# Tuning a minibinder against a NUDIX domain protein

The target is a NUDIX domain protein from Alphaproteobacteria.

Target sequence: MPKPVDPVEQSAALAWRRKKKRGLEYLLVTSRDTGRWVLPKGYVADGHTPPSSAAKEAWEEAGIRGEIADREIGRYCYRKLEIKGGGTLNVAVFPLKVAELADSWPEKSQRTRKWMDPEAAAKAVAEPELKTLLAAFARQFAETD

Starting binder: MYSEKKAKRLFRKAVKKRPGYTASMSEFESKNGKYPMLFFHFKNKKTGKASILVEAFPKKLKN

A model of the two together, with the target as the first chain:
Amino acid sequence: MPKPVDPVEQSAALAWRRKKKRGLEYLLVTSRDTGRWVLPKGYVADGHTPPSSAAKEAWEEAGIRGEIADREIGRYCYRKLEIKGGGTLNVAVFPLKVAELADSWPEKSQRTRKWMDPEAAAKAVAEPELKTLLAAFARQFAETD
Amino acid sequence: MYSEKKAKRLFRKAVKKRPGYTASMSEFESKNGKYPMLFFHFKNKKTGKASILVEAFPKKLKN
Repeated sequence: MPKPVDPVEQSAALAWRRKKKRGLEYLLVTSRDTGRWVLPKGYVADGHTPPSSAAKEAWEEAGIRGEIADREIGRYCYRKLEIKGGGTLNVAVFPLKVAELADSWPEKSQRTRKWMDPEAAAKAVAEPELKTLLAAFARQFAETD
Repeated sequence: MYSEKKAKRLFRKAVKKRPGYTASMSEFESKNGKYPMLFFHFKNKKTGKASILVEAFPKKLKN
């Protein structure tokens, strides 16, 4: 019998677009806690799957509408601030092809959003595994195009 | 005011573009948002690959 898929605590959307001149870009947001650049992410919400929850977070945090895949492209971990209880969280990442960015969204006043090419995005995020994942997706994308 | 009729029309358009998929629609409200949203769920009948298209719940026009 196959083993159950391990549950994830959090899920994130790797929101991407392809521009003719600039190529592949990722949409990142600032963390409310630290102001660091992160993917839109959160705990998997009740009544959601990991990808549907990531799509919800992409909307709430960054005003993203688009199409998210049901299969993760990788995982990374990060350490919670001690004031938030500490510990290490695992985040499953799902690619989301962006269709549109809204001008008004739930967390507009709390976060900044920015399009970055894959190299800039990898430099901007803190987590080593996330840097690797961003680079790997860009390579796979170039190979299939 | 939000229009269920327009939401169904958006769904039918998205389904028409995806022959060979099963499809369903659900909605959610964000915790801190004033914007109801739609999920259009698609699953390829042959491969089993699935995706979720996120749309805004359409509003009625004022005039």

However believable they look, all the structures and binding outcomes here were computed, not measured.

## Design 1: P36->A

The computed result for P36->A was tighter binding, and this became the working design. Neither residue at this spot in the binder's second strand made lasting contact with the target. Elsewhere, binder N32, F39 and A56 picked up contacts with target P106, K56 and W59 respectively, while a few others faded. Proline lacks a backbone NH and fits poorly in strands, so removing it may have let the sheet settle better.

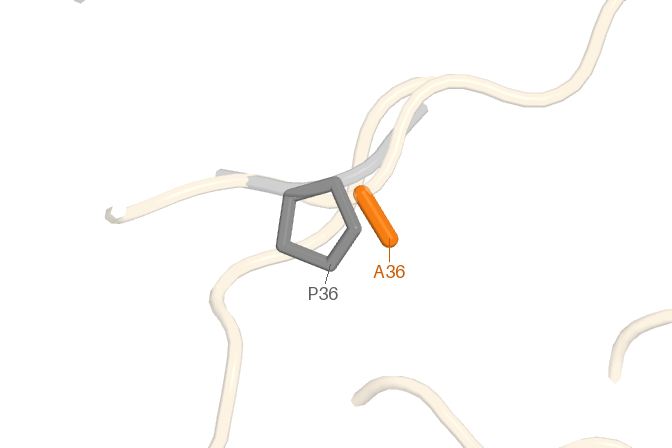
P36->A, with no target residue near enough to draw; close-ups show old side chains in gray, new ones in orange and target residues in blue. These views use one predicted model apiece and draw its polar contacts as dashes; the text follows the consensus of the predictions, so the two can differ.

## Design 2: A50->R + V54->R

A50->R + V54->R was predicted to fall far short of the working design. Both positions lie in the binder's third strand, where A50 and V54 had formed backbone hydrogen bonds with target D70 and G66. The variant could not be placed reliably on the target. Long, charged side chains may have disrupted the strand pairing, though neither substitution can be blamed individually.

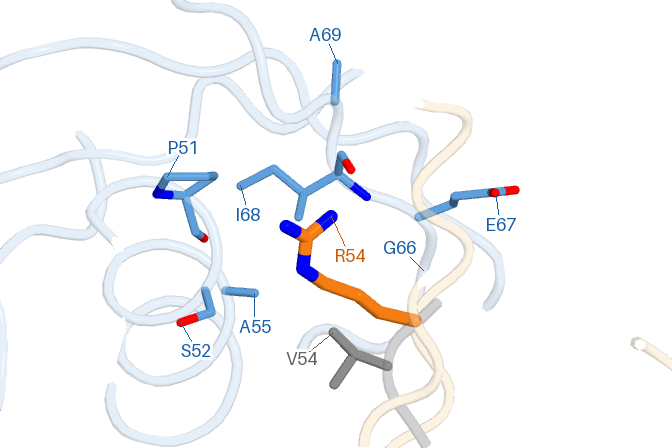
V54->R, overlaid on the earlier design's pose, near target A55, G66, E67 and I68.

## Design 3: S51->A

The S51->A variant was expected to bind much less strongly. Binder S51, in the third strand, had rested against target E67 and hydrogen-bonded to it. Alanine kept the touch but lost the bond, suggesting that a hydroxyl beside this carboxylate was worth a lot.

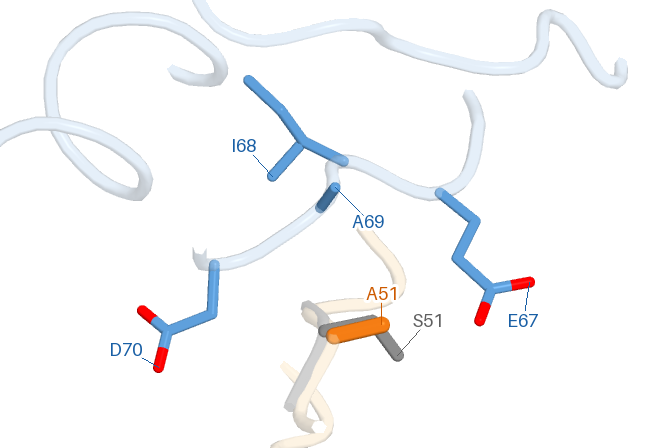
S51->A beside target E67, I68, A69 and D70.

## Design 4: I52->M + E55->Q

With I52->M + E55->Q, the binder's modelled hold loosened sharply. In the third strand, methionine kept the isoleucine's contacts with target S52 and I68 and also reached P51. Glutamine gave up the salt bridge from binder E55 to target R65, leaving only a glancing contact. The lost charge pair was a possible cause, but this design could not separate the two substitutions.

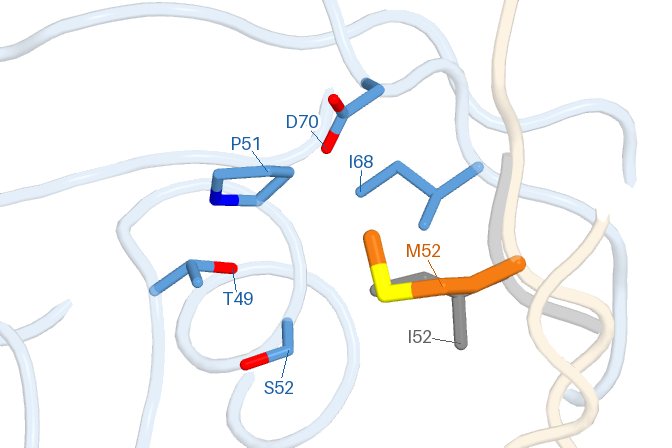
I52->M among target P51, S52 and I68.

## Design 5: F28->Y + I52->M

On the predictions, I'd call F28->Y + I52->M a heavy loss for binding. Tyrosine, in the binder's first strand, stayed against target H48 and added a hydrogen bond to the backbone of G47. Methionine again added target P51 to the existing contacts. Those gains did not explain the drop, but suspicion fell on the substitution shared with design 4.

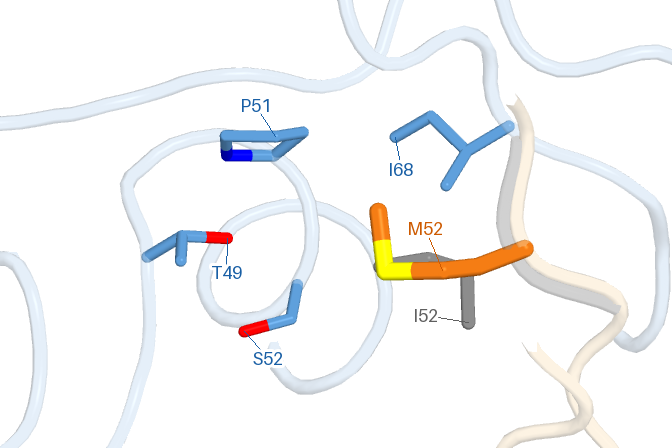
I52->M near target T49, P51, S52 and I68.

## Design 6: F28->Y + L53->P

Predicted affinity for F28->Y + L53->P went down steeply. Binder F28 and L53 had lain against target H48 and E67, whereas the variant had no trustworthy docked position. A proline in the middle of the pairing strand could well have distorted it, although its effect was not isolated.

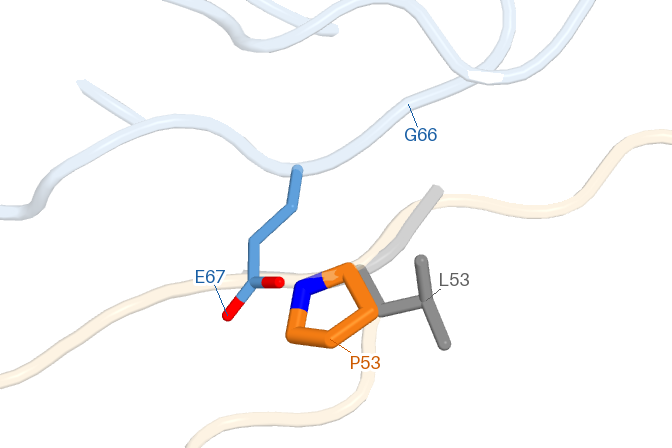
L53->P opposite target G66 and E67.

## Design 7: S30->D

For S30->D, computed binding was essentially unaltered. Binder S30, in a loop, had only brushed target W59, E60 and P106. Aspartate hydrogen-bonded to W59 and sat more closely against the other two, but binder N32, Y35 and F39 each lost a contact. The changes may have cancelled out, and the substitution was not kept.

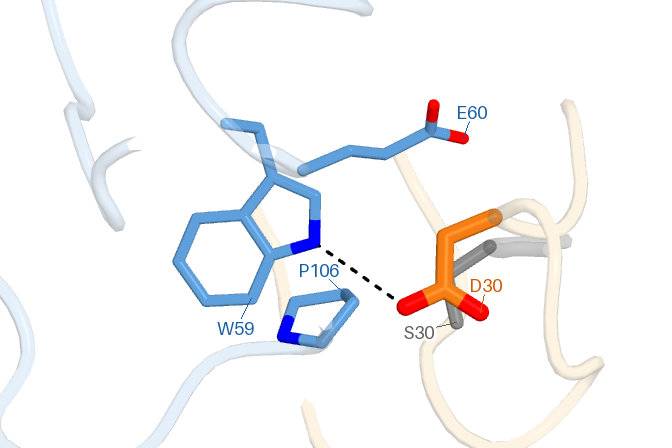
S30->D beside target W59, E60 and P106.

## Design 8: S51->A + L53->W

S51->A + L53->W badly underperformed the working design in the predictions. Tryptophan extended the leucine's contact with target E67 to G66 and A99, while alanine again lacked the hydrogen bond to E67. Since S51->A was so costly alone, this showed only that the larger ring did not rescue it.

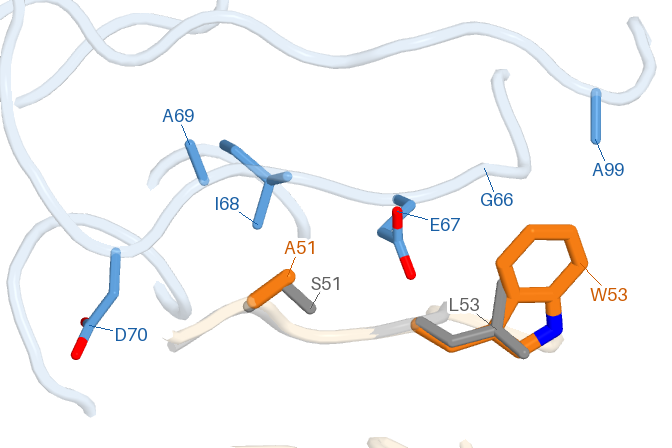
S51->A + L53->W with target G66, E67 and A99.

## Design 9: Y35->K

The Y35->K variant was expected to bind far less strongly. Binder Y35, in the second strand, had nestled against target W59, W105 and P106 and hydrogen-bonded to S104, including its backbone. Lysine retained only the W59 contact. A flexible, charged chain was presumably a poor replacement for a flat ring among tryptophans and proline.

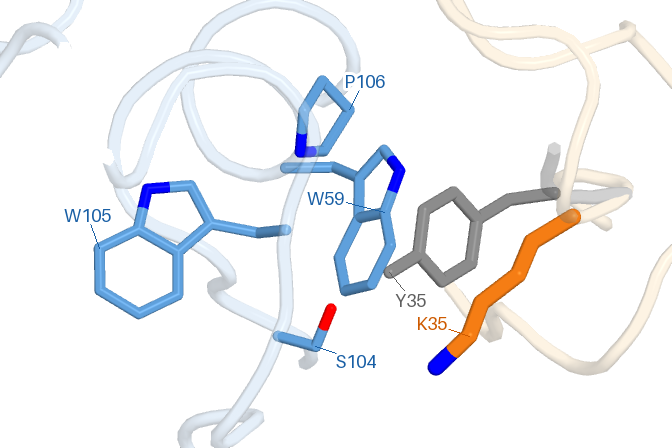
Y35->K near target W59, S104, W105 and P106.

## Design 10: R18->N + E55->T

With R18->N + E55->T, the predicted hold was about the same, so the working design stayed. The salt bridges from binder R18, in a loop, to target E67 and from binder E55 to target R65 both disappeared. Asparagine made no lasting contact, but threonine touched and hydrogen-bonded to R65, and the backbone of binder A56 formed a new hydrogen bond to that same arginine. The charge pairs therefore looked replaceable, at least in this combination.

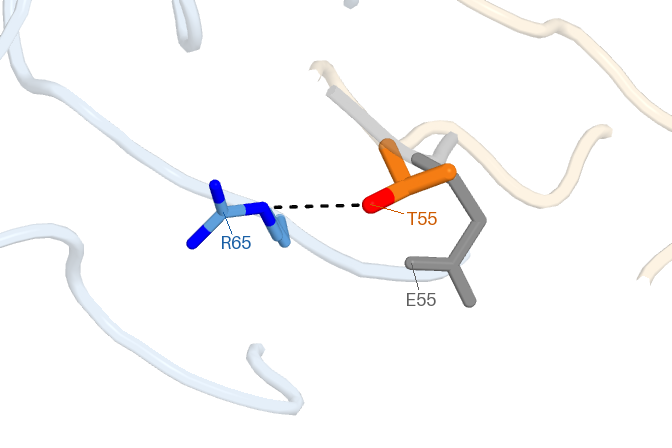
E55->T next to target R65.

## Design 11: S30->T

I'd call S30->T a loss for predicted binding. Threonine only grazed target W59 and E60, much as serine had. However, binder K31 lost its contact and backbone hydrogen bond with target E60, and binder N32 left target P106. The branched side chain may have shifted the loop in a way aspartate had not.

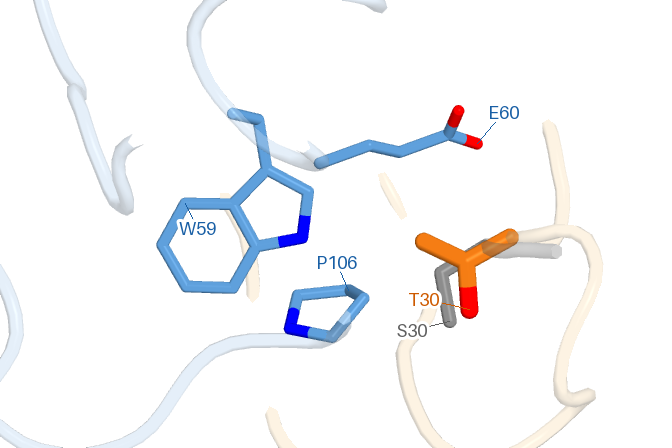
S30->T near target W59, E60 and P106.

## Design 12: F28->V

Predicted affinity for F28->V stayed roughly level, and it was not carried forward. Valine preserved the contact with target H48 and added one with K56. This first-strand position apparently did not need an aromatic ring.

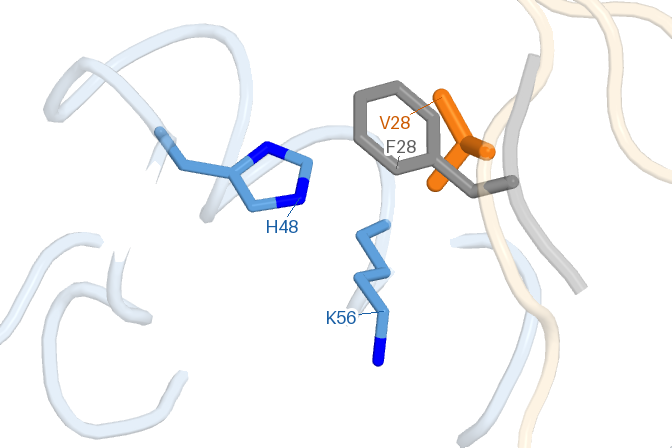
F28->V with target H48 and K56.

## Design 13: Y35->L

The computed outcome for Y35->L was much weaker binding. Where tyrosine had engaged target W59 and the S104 to P106 loop, the leucine variant yielded no dependable binding arrangement. Together with the lysine result, this suggested that hydrophobicity was not enough, and that the ring, its hydroxyl or both mattered.

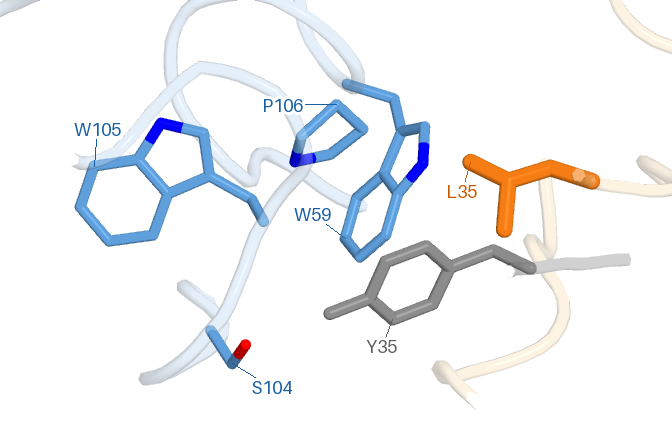
Y35->L shown with target W59, S104, W105 and P106.

## Design 14: I52->M

Assessed alone, I52->M was predicted to trail the working design by a wide margin. Methionine kept the backbone hydrogen bond to target I68, still touched S52 and I68, and again reached P51, so the contacts offered little explanation. Isoleucine's rigid, branched shape favors strands and may have held this one in place. This substitution could have accounted for the drops in designs 4 and 5.

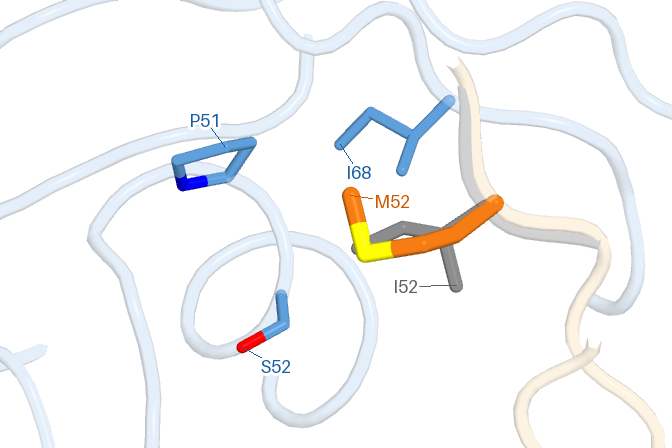
I52->M against target P51, S52 and I68.

## Design 15: K31->R + A56->V

The K31->R + A56->V variant was predicted to bind more strongly, and it became the working design. In the binder's loop, arginine kept the lysine's salt bridge to target E107 and backbone hydrogen bond to E60, and added a salt bridge to E57. It also traded one nearby positive charge, target R32, for another, K56. In the third strand, valine touched target R65 as well as W59.

Arginine's broad charged group suits an acidic patch, and valine suits a strand. Either or both could have supplied the gain.

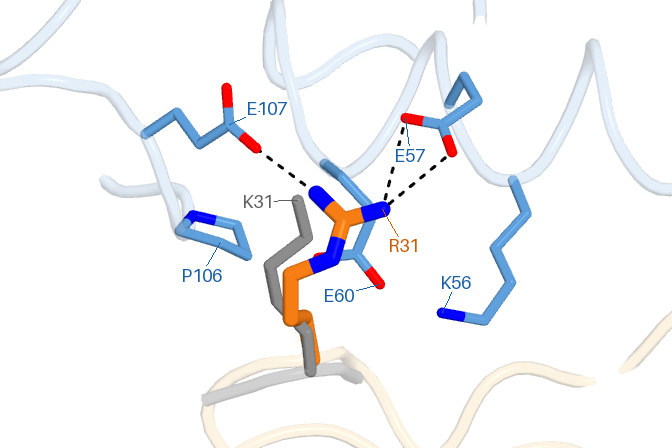
K31->R among target K56, E57, E60, P106 and E107.

## Design 16: F28->G + F39->Y

With F28->G + F39->Y, the modelled hold hardly changed, and neither substitution was kept. Glycine gave up contacts with target G47 and H48. Tyrosine, in the second strand, retained target H48 but lost S52 and K56. A new backbone hydrogen bond from binder E29 to target K56, and relief of the like-charge approach between binder R31 and that lysine, may have compensated.

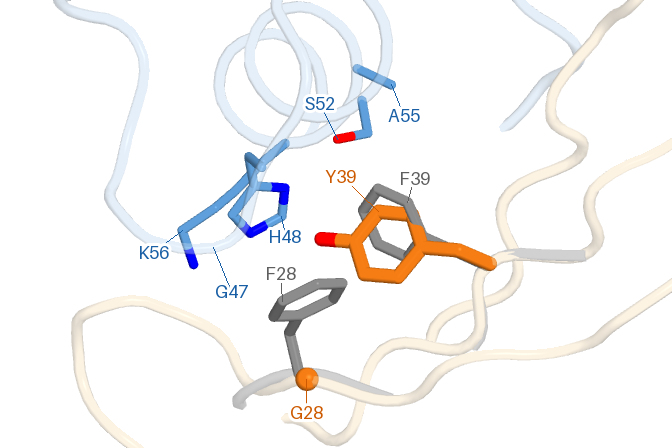
F28->G + F39->Y near target G47, H48, S52 and K56.

## Design 17: F39->L + E55->Q

Going by the prediction, I'd call F39->L + E55->Q a setback for binding. Binder F39 had lain against target H48, S52 and K56, but leucine only skimmed the first two. Glutamine lost the salt bridge to target R65 and made no lasting contact of its own. Either loss might have been responsible.

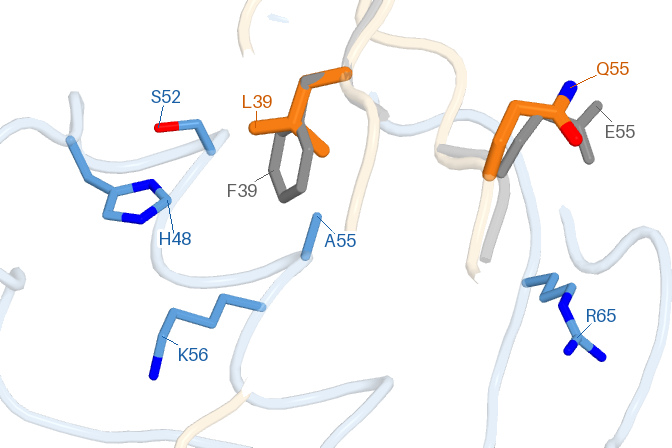
F39->L + E55->Q with target H48, S52, K56 and R65.

## What this target wants from a binder

The best design overall was design 15, carrying P36->A + K31->R + A56->V. It was predicted to bind far better than the starting binder, with a confidently modelled interface.

Final binder: MYSEKKAKRLFRKAVKKRPGYTASMSEFESRNGKYAMLFFHFKNKKTGKASILVEVFPKKLKN

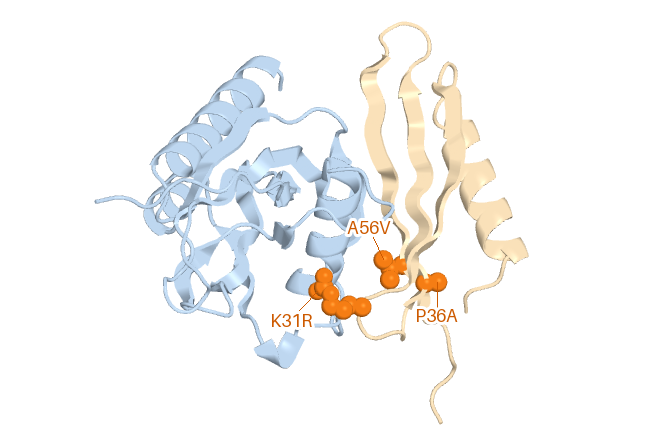
The final complex, with the target in pale blue, the binder in pale orange and side chains that differ from the start as orange spheres.

The predictions favored a binder strand, positions 50 to 56, paired backbone to backbone with target G66, I68 and D70. Along it, they preferred serine's hydroxyl at 51 facing target E67, and isoleucine at 52 against target S52 and I68. Glutamate at 55 paired with target R65, though threonine was tolerated alongside R18->N.

Beyond that strand, they favored tyrosine at binder 35, even though it clearly touched only target W59 in the final model, and alanine over proline at 36. Arginine at 31, facing target E57 and E107, and valine at 56, against target W59 and R65, helped as a pair. An aromatic ring at binder 39 near target H48 seemed worth keeping, though it was never tested alone, while position 28 was forgiving.

The computed results argued against S30->T, S51->A, I52->M and lysine or leucine at binder 35. On evidence from paired substitutions only, they also discouraged proline at 53 and arginines at 50 and 54 in the binder's pairing strand.